# Building a binder for a Pseudomonas tail fiber assembly protein, variant by variant

The target is the tail fiber assembly protein from Pseudomonas.

Target sequence: MTNHKHTPGPWEVLNETEVFTGLGADSGDGVKALPSDGWMIADCGDCVTFTEIGPAELSRDLRRANAKLIAAAPALLAGLTEAAAQLRKYETLHRAKGTADSLAKAEVNAELAARFEKTIATATA

Starting design: MSEEEFEKLLEEFEAALEELEGDVEEAEAEVEAGGDSIELFFELRKIRKELQKLNRAVVNEIKDPEIRAEFKERIDKLIDQIEELIEML

The predicted pose of the binder on its target:
Amino acid sequence: MTNHKHTPGPWEVLNETEVFTGLGADSGDGVKALPSDGWMIADCGDCVTFTEIGPAELSRDLRRANAKLIAAAPALLAGLTEAAAQLRKYETLHRAKGTADSLAKAEVNAELAARFEKTIATATA
Amino acid sequence: MSEEEFEKLLEEFEAALEELEGDVEEAEAEVEAGGDSIELFFELRKIRKELQKLNRAVVNEIKDPEIRAEFKERIDKLIDQIEELIEML
Repeated sequence: MTNHKHTPGPWEVLNETEVFTGLGADSGDGVKALPSDGWMIADCGDCVTFTEIGPAELSRDLRRANAKLIAAAPALLAGLTEAAAQLRKYETLHRAKGTADSLAKAEVNAELAARFEKTIATATA
Repeated sequence: MSEEEFEKLLEEFEAALEELEGDVEEAEAEVEAGGDSIELFFELRKIRKELQKLNRAVVNEIKDPEIRAEFKERIDKLIDQIEELIEML
């Protein structure tokens, strides 16, 4: 899997609301941050919008939660990729057995794997 | 890092933090005085961002864990104050 689609993980949360790489990390395109710095991936504090009652920002709890979710994205992607691969492995084993019951199980695994693979494809396109 | 370079770094962090402490105190007075809520909203967010930048620099550059924790505690307390002030607007 190529990583030029996004900066490699792990990512971490700093200041509760900012998502960063580790210190000295590679951008994914061969540009390293200094040993004393990292790459900022997202700033969940940059969340101002305009409402009927004026400018607003997401609540502190929401900014914290969004940062945690975003920082987890590389790990979630890796986990989903592993799960899809495991489902495809079980599909193959069930199809090799070839009984009516095994083929039905293969279809269940195939359908779930395909749903995960679609999400993976969206995240890595 | 030499002892002289480290002492200069700490002086720079202390000066930056003292300036931001003053900015928070001034903004708090304006909130309590009923200042323009839109102007204060953006001013408080700007100060919060500068505190976050300083906090990143502290975490990344100060290797002494006790000194790092002291700066971080002061900065986090100011950020907490700013969050409270924004909610009052």

Everything below is computed: a structure prediction model supplies both the structures and the verdicts on binding, and no assay has measured either.

## 1. p.Gln52His, p.Arg56Tyr and p.Met88Gln

Together, p.Gln52His, p.Arg56Tyr and p.Met88Gln are expected to improve binding over the starting design, which is the first running best. Positions 52 and 56 sit on the binder's helix 2. His52 keeps its backbone hydrogen bond to the target's Asn15 and its packing on Asn15 and Glu18, but its side chain now hydrogen-bonds to Glu18 instead of Thr17. Arg56 packs on the target's Leu14 and Phe20 and forms a salt bridge with Glu18. Tyr56 keeps the packing, gives up the salt bridge, and gains hydrogen bonds to Asp37 and the backbone of Gly38. Position 88, on helix 3, has no steady contact before or after. An aromatic side chain probably suits the greasy Leu14 and Phe20, though this variant cannot divide the credit. All three replacements carry forward.

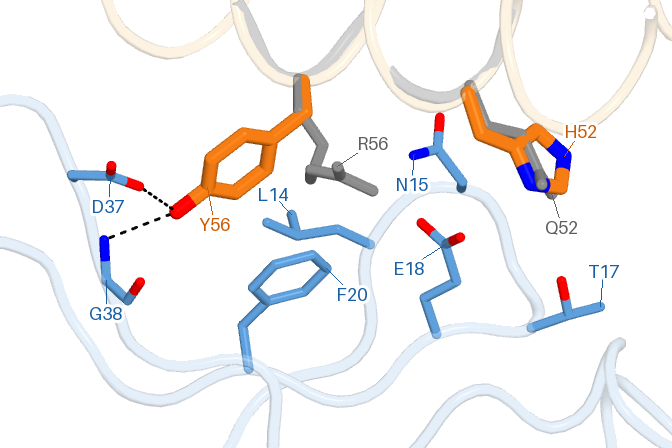
Close-up of p.Arg56Tyr and p.Gln52His, with the old side chains in gray, the new ones in orange and target residues including Leu14, Glu18, Phe20 and Asp37 in blue. In every panel, a dashed line is a polar contact in that particular model; some don't hold up in repeat predictions, and the text doesn't count them.

## 2. p.Arg45Tyr, p.Arg48Met and p.Glu83Asp

Predicted affinity after p.Arg45Tyr, p.Arg48Met and p.Glu83Asp stands far below that of the running best. In the running best, Arg45 and Arg48 both form salt bridges with the target's Glu57; Arg45 also packs on Val48 and hydrogen-bonds to the backbone of Gly45. Glu83, on helix 3, packs on Arg60 and pairs with Arg63. The variant has no reliably modelled pose, so its new contacts cannot be read. Losing two positive charges beside Glu57 is a likely contributor, but the three replacements are not separated. The running best stays.

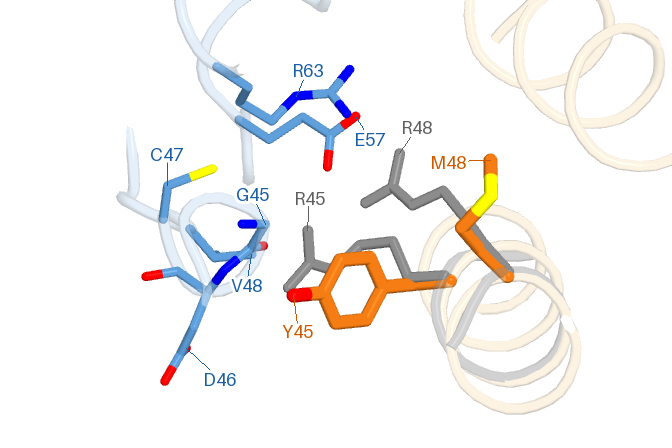
Close-up of p.Arg45Tyr and p.Arg48Met, laid onto the earlier design's pose, near the target's Gly45, Val48, Glu57 and Arg63.

## 3. p.Ile79Val

One would expect the p.Ile79Val variant, compared with the running best, to bind the target more tightly. Position 79 is on helix 3, at the fringe of the interface, where isoleucine only grazes the target's Arg60. Valine, slightly smaller and just as nonpolar, does the same. The contacts therefore do not explain the predicted gain. Val79 joins the running best.

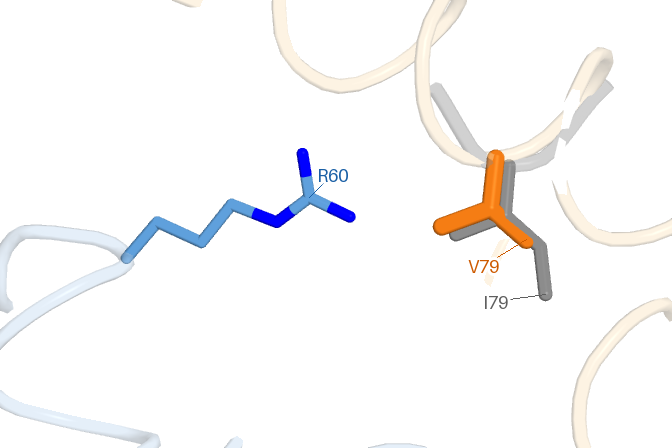
Close-up of p.Ile79Val beside the target's Arg60.

## 4. p.Lys49Met, p.His52Gln and p.Glu83Trp

If p.Lys49Met, p.His52Gln and p.Glu83Trp are introduced, the predicted verdict for binding will be severe impairment. Lys49 sits on helix 2 and forms salt bridges with the target's Glu18 and Asp43. His52 hydrogen-bonds to Glu18, and Glu83 pairs with Arg63. The model finds no dependable pose for the variant. Methionine and tryptophan carry no charge, so the salt bridges at 49 and 83 cannot be kept, which plausibly hurts. How much each replacement matters, including the return to glutamine at 52, stays open. None is carried forward.

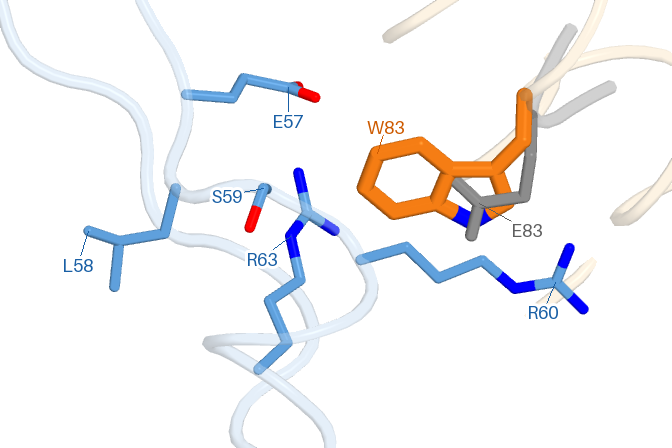
Close-up of p.Glu83Trp near the target's Glu57, Arg60 and Arg63.

## 5. p.His52Glu

Were the binder to take on p.His52Glu, the predicted result would be a large loss of binding. This variant isolates position 52. Glu52 keeps the backbone hydrogen bond to the target's Asn15 and still packs on Asn15 and Glu18. What disappears is the side-chain hydrogen bond to Glu18; in its place, a negative charge sits close to the target's own negative Glu18 and Asp43. Repulsion between like charges is the likely reason. His52 remains in the running best.

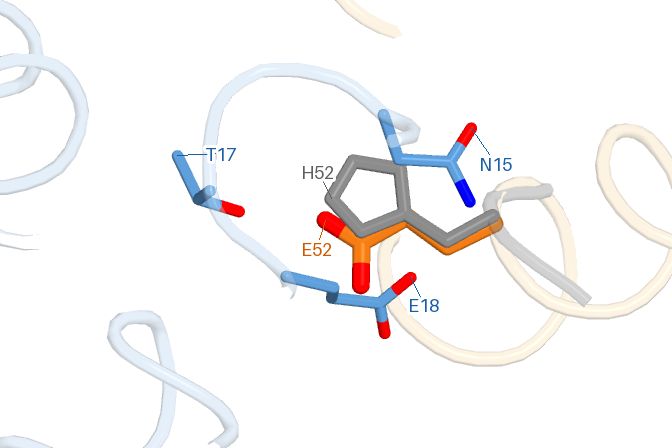
Close-up of p.His52Glu near the target's Asn15, Thr17 and Glu18.

## 6. p.Tyr56Arg, p.Ala57Glu and p.Val79Ile

The predicted effect of p.Tyr56Arg, p.Ala57Glu and p.Val79Ile on target engagement is a large reduction relative to the running best. Arg56 looks well placed: it still packs on the target's Leu14 and Phe20, still hydrogen-bonds to the backbone of Gly38, and exchanges the hydrogen bond to Asp37 for a salt bridge. Elsewhere, however, the binder's Lys49 loses its salt bridge with Glu18. Position 57 has no steady contact in either form, and Ile79 merely brushes Asn15 and Arg60. The lost salt bridge may contribute, but these contacts do not fully account for so large a drop. The running best is unchanged.

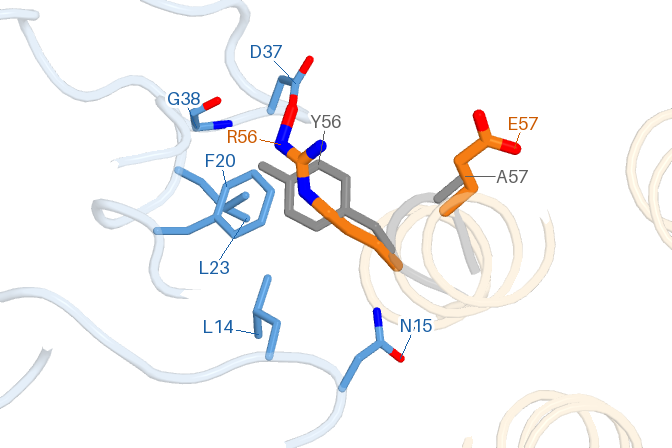
Close-up of p.Tyr56Arg and p.Ala57Glu near the target's Leu14, Phe20, Asp37 and Gly38.

## 7. p.Ala16Glu

p.Ala16Glu is expected to leave binding about as it is. Position 16 lies on helix 1 and has no steady contact with the target, whether it holds alanine or glutamate. A new charge placed away from the interface plausibly has little to act on. The replacement is not carried forward.

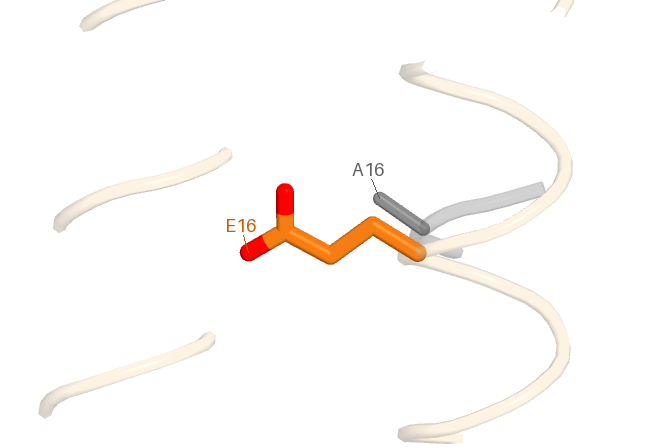
Close-up of p.Ala16Glu, with no target residue close enough to be drawn.

## 8. p.Phe41Trp, p.Arg48Gln and p.Lys49Asn

Predicted affinity after p.Phe41Trp, p.Arg48Gln and p.Lys49Asn stands far below that of the running best. Phe41 packs on the target's Val48, Pro55, Ala56 and Glu57. Arg48 pairs with Glu57, and Lys49 with Glu18 and Asp43. No trustworthy pose emerges for the variant. Glutamine and asparagine are polar but uncharged, so they cannot restore the lost salt bridges, which plausibly hurts. Whether the larger tryptophan also does harm cannot be told from this combination. The running best stands.

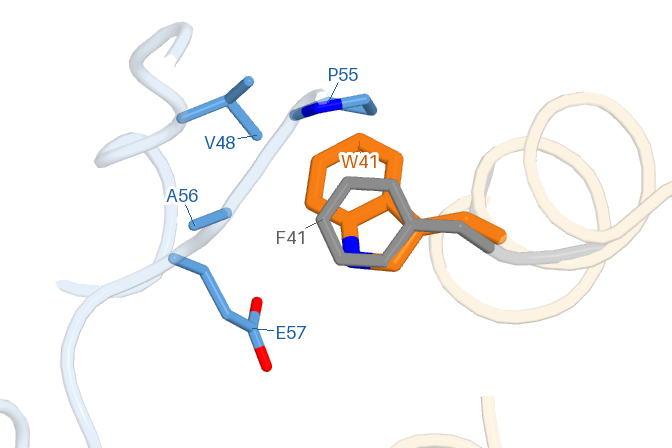
Close-up of p.Phe41Trp, laid onto the earlier design's pose, near the target's Val48, Pro55, Ala56 and Glu57.

## 9. p.Phe41Leu, p.Lys49Leu and p.Glu83Ala

One would expect the p.Phe41Leu, p.Lys49Leu and p.Glu83Ala variant, compared with the running best, to bind the target much more weakly. Leucine at 41 stays greasy but loses the aromatic ring that packs against Val48 and Pro55. Leucine at 49 cannot pair with the target's Glu18 and Asp43, nor can alanine at 83 pair with Arg63. The pose is again too uncertain to show what replaces these contacts. Loss of charge at 49 and 83 is a reasonable suspect, without isolating any one replacement. Nothing is carried forward.

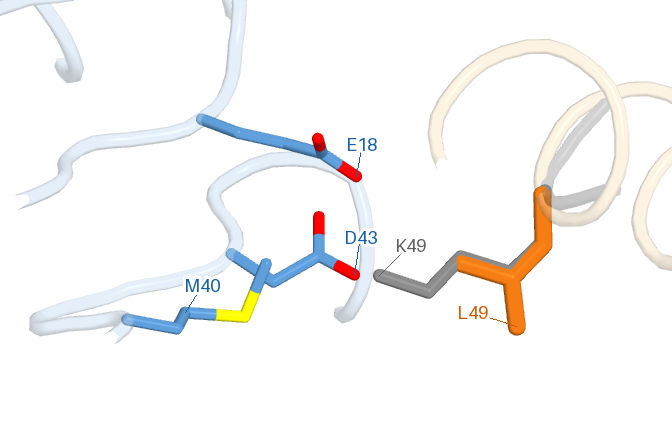
Close-up of p.Lys49Leu, laid onto the earlier design's pose, near the target's Glu18, Met40 and Asp43.

## 10. p.Phe41Met, p.Phe42Met and p.Glu83Arg

If p.Phe41Met, p.Phe42Met and p.Glu83Arg are introduced, the predicted verdict for binding will be strong impairment. Phe41 and Phe42 are neighbors on helix 2, and both pack on the target's Val48 and Pro55. Methionine is nonpolar too, but flexible and not aromatic. At 83, arginine reverses the charge that pairs with the target's Arg63. That reversal probably hurts, though the methionines may share the blame. The model settles on no clear pose, and the running best is kept.

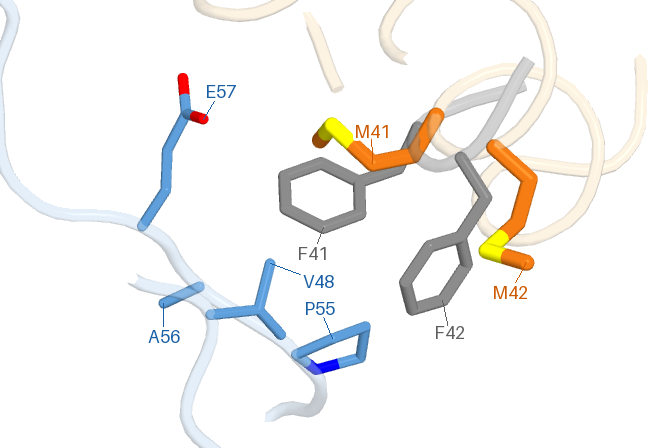
Close-up of p.Phe41Met and p.Phe42Met, laid onto the earlier design's pose, near the target's Val48, Pro55, Ala56 and Glu57.

## 11. p.Asn55Gln, p.Tyr56Met and p.Glu83Asp

Were the binder to take on p.Asn55Gln, p.Tyr56Met and p.Glu83Asp, the predicted result would be a large loss of binding. Here the contacts can be read. Gln55 packs on the target's Asn15 but loses the hydrogen bond that Asn55 makes to it. Met56 still packs on Leu14 and Phe20, yet drops the hydrogen bonds to Asp37 and the backbone of Gly38. Asp83 keeps the salt bridge with Arg63 and gains one with Arg60, while losing its packing there. Elsewhere, Arg45 gains a salt bridge with Asp46, and Asn60 a hydrogen bond to the backbone of Ser36. The lost polar contacts at 55 and 56 plausibly outweigh these gains. The running best does not change.

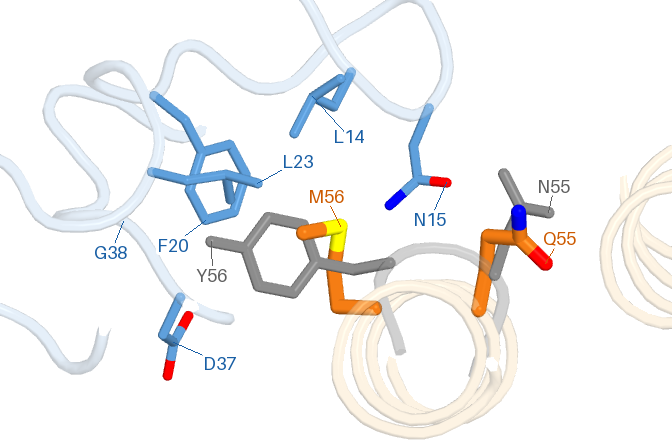
Close-up of p.Tyr56Met and p.Asn55Gln near the target's Leu14, Asn15, Phe20, Asp37 and Gly38.

## 12. p.His52Arg

The predicted effect of p.His52Arg on target engagement is a large reduction relative to the running best. This is another isolated test of position 52. Arginine's positive charge might seem welcome near the target's Glu18 and Asp43, yet no firm pose is predicted, and the contacts of His52 cannot be traced into the variant. The contacts give no clear cause; opposite charge is evidently not sufficient here. His52 stays.

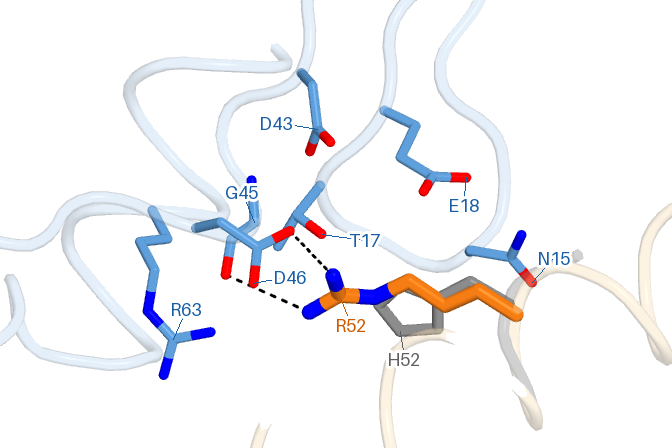
Close-up of p.His52Arg near the target's Asn15, Glu18, Asp43 and Arg63.

## 13. p.Lys72Met

p.Lys72Met is expected to leave binding about as it is. Position 72, on helix 3, has no steady contact with the target as lysine or as methionine. With no partner there, losing the charge probably costs little. Lys72 remains in the running best.

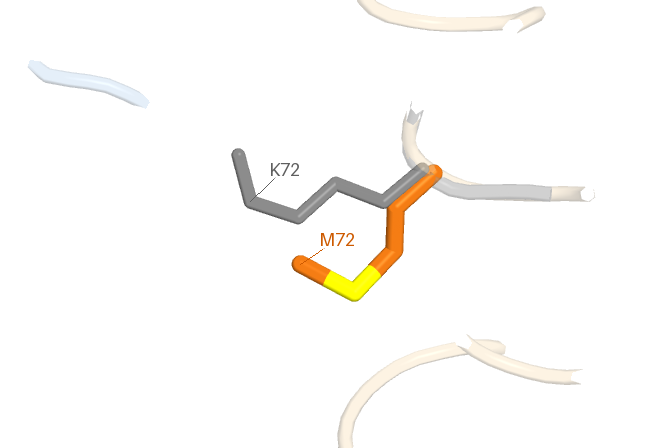
Close-up of p.Lys72Met, with no target residue close enough to be drawn.

## 14. p.Glu11Lys, p.Ala57Lys and p.Lys72Met

Predicted affinity after p.Glu11Lys, p.Ala57Lys and p.Lys72Met stands above that of the running best. None of the three positions, on helices 1, 2 and 3 respectively, has a steady contact with the target before or after. Since p.Lys72Met alone makes almost no predicted difference, the gain more likely involves the new lysines at 11 and 57, singly or together. The contacts do not show how. All three replacements carry forward.

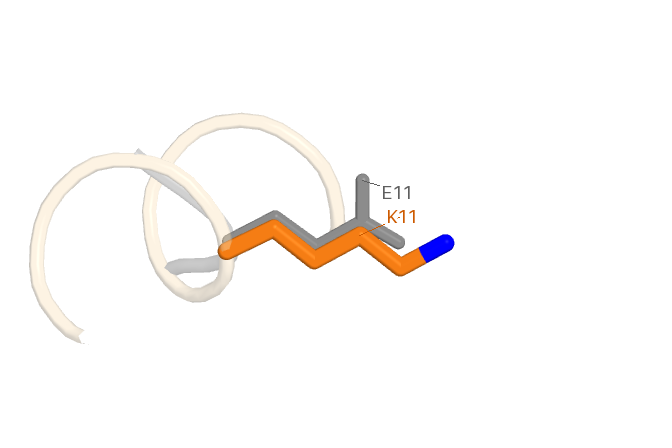
Close-up of p.Glu11Lys, with no target residue close enough to be drawn.

## 15. p.Tyr56Arg

One would expect the p.Tyr56Arg variant, compared with the running best, to bind the target more weakly, a plain loss rather than a drastic one. Now position 56 is tested alone. Arg56 still packs on the target's Leu14 and Phe20, but the hydrogen bonds to Asp37 and the backbone of Gly38 vanish, and the binder's Lys49 loses its salt bridge with Glu18. Tyrosine probably fits better because it offers an aromatic face and a polar group together. Tyr56 stays.

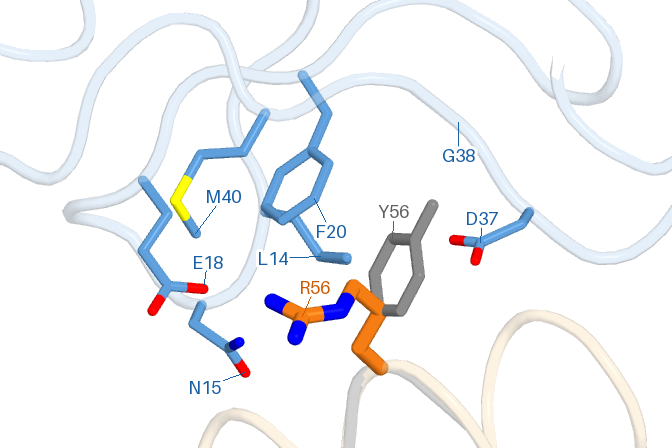
Close-up of p.Tyr56Arg near the target's Leu14, Glu18, Phe20, Asp37 and Gly38.

## 16. p.Phe42Tyr, p.Arg45Ala and p.Glu83Asp

If p.Phe42Tyr, p.Arg45Ala and p.Glu83Asp are introduced, the predicted verdict for binding will be severe impairment. Tyrosine at 42 keeps the ring but adds a polar group where phenylalanine packs on the target's Val48 and Pro55. Alanine at 45 is too short and uncharged to replace arginine's salt bridge with Glu57, a likely part of the problem. Aspartate at 83 keeps the negative charge on a shorter side chain. With no confidently predicted pose, their shares cannot be separated. The running best holds.

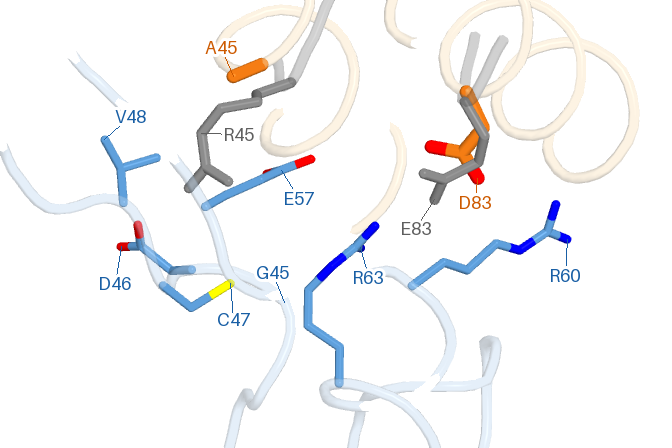
Close-up of p.Glu83Asp and p.Arg45Ala near the target's Gly45, Val48, Glu57, Arg60 and Arg63.

## 17. p.His52Arg, p.Asn55Lys and p.Tyr56Arg

Were the binder to take on p.His52Arg, p.Asn55Lys and p.Tyr56Arg, the predicted result would be a large loss of binding. Arg52 loses all the contacts of His52 and ends up near the target's like-charged Arg63. Lys55 only skims Asn15, without the hydrogen bond. Arg56 gains a salt bridge with Asp37 but no longer touches Leu14 or Gly38. Around them, Lys49 exchanges its partners Glu18 and Asp43 for Asp46, and Asn60 leaves Leu23 to hydrogen-bond with Ser36. Three added positive charges so close together may disturb this region. None is carried forward.

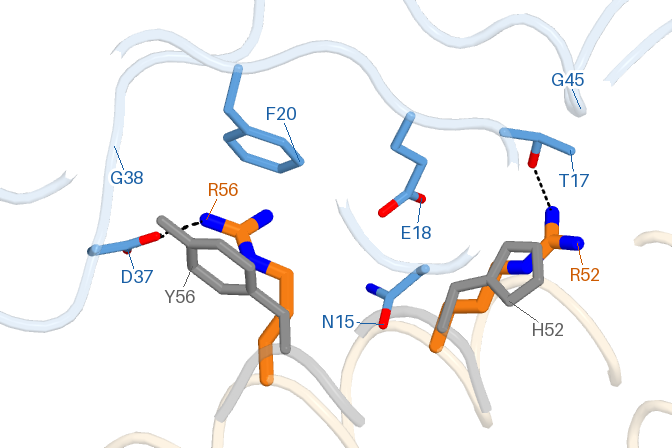
Close-up of p.Tyr56Arg and p.His52Arg near the target's Asn15, Glu18, Phe20, Asp37 and Gly38.

## The final design

The best design is the one from variant 14. It carries p.Glu11Lys, p.Gln52His, p.Arg56Tyr, p.Ala57Lys, p.Lys72Met, p.Ile79Val and p.Met88Gln, and its predicted binding is far better than that of the starting design.

Final design: MSEEEFEKLLKEFEAALEELEGDVEEAEAEVEAGGDSIELFFELRKIRKELHKLNYKVVNEIKDPEIRAEFMERIDKLVDQIEELIEQL

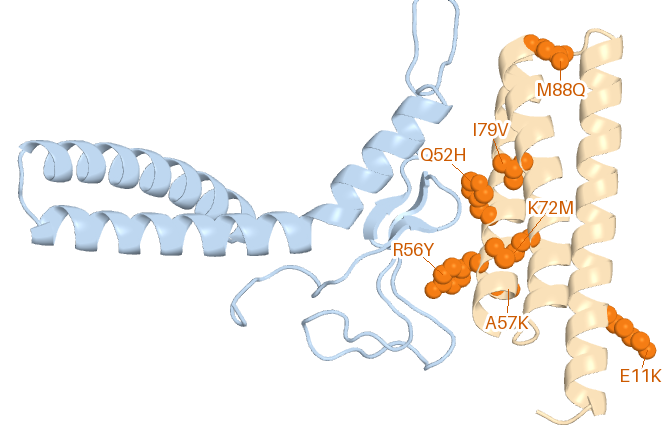
The whole final complex, with the target in pale blue, the binder in pale orange and the side chains that differ from the start as orange spheres.

## What this target wants from a binder

The predictions favor a helix 2 that carries most of the interface. At 56 they favor tyrosine, which serves both the greasy Leu14 and Phe20 and the polar contacts at Asp37 and Gly38; arginine alone is predicted to be worse. At 52 they favor histidine over glutamate or arginine, each tested alone. Its advantage over the original glutamine is less certain, because those two were only exchanged alongside other replacements.

The remaining lessons rest on combinations. Positive side chains at 45, 48 and 49 suit the target's acidic Glu57, Glu18 and Asp43, and every variant that removes one is predicted to do far worse. The same holds for replacing phenylalanine at 41 or 42, which packs on Val48 and Pro55, asparagine at 55, which hydrogen-bonds to Asn15, or glutamate at 83, which faces Arg60 and Arg63. Ile38, on Pro55, and Asp80, paired with Arg60, are never varied.

What to avoid, on these predictions, is negative charge beside Glu18 and Asp43, and uncharged replacements where salt bridges form. Away from the main contacts, changes can be neutral or helpful, as at 16, 72 and 79, but the interface does not explain the gains.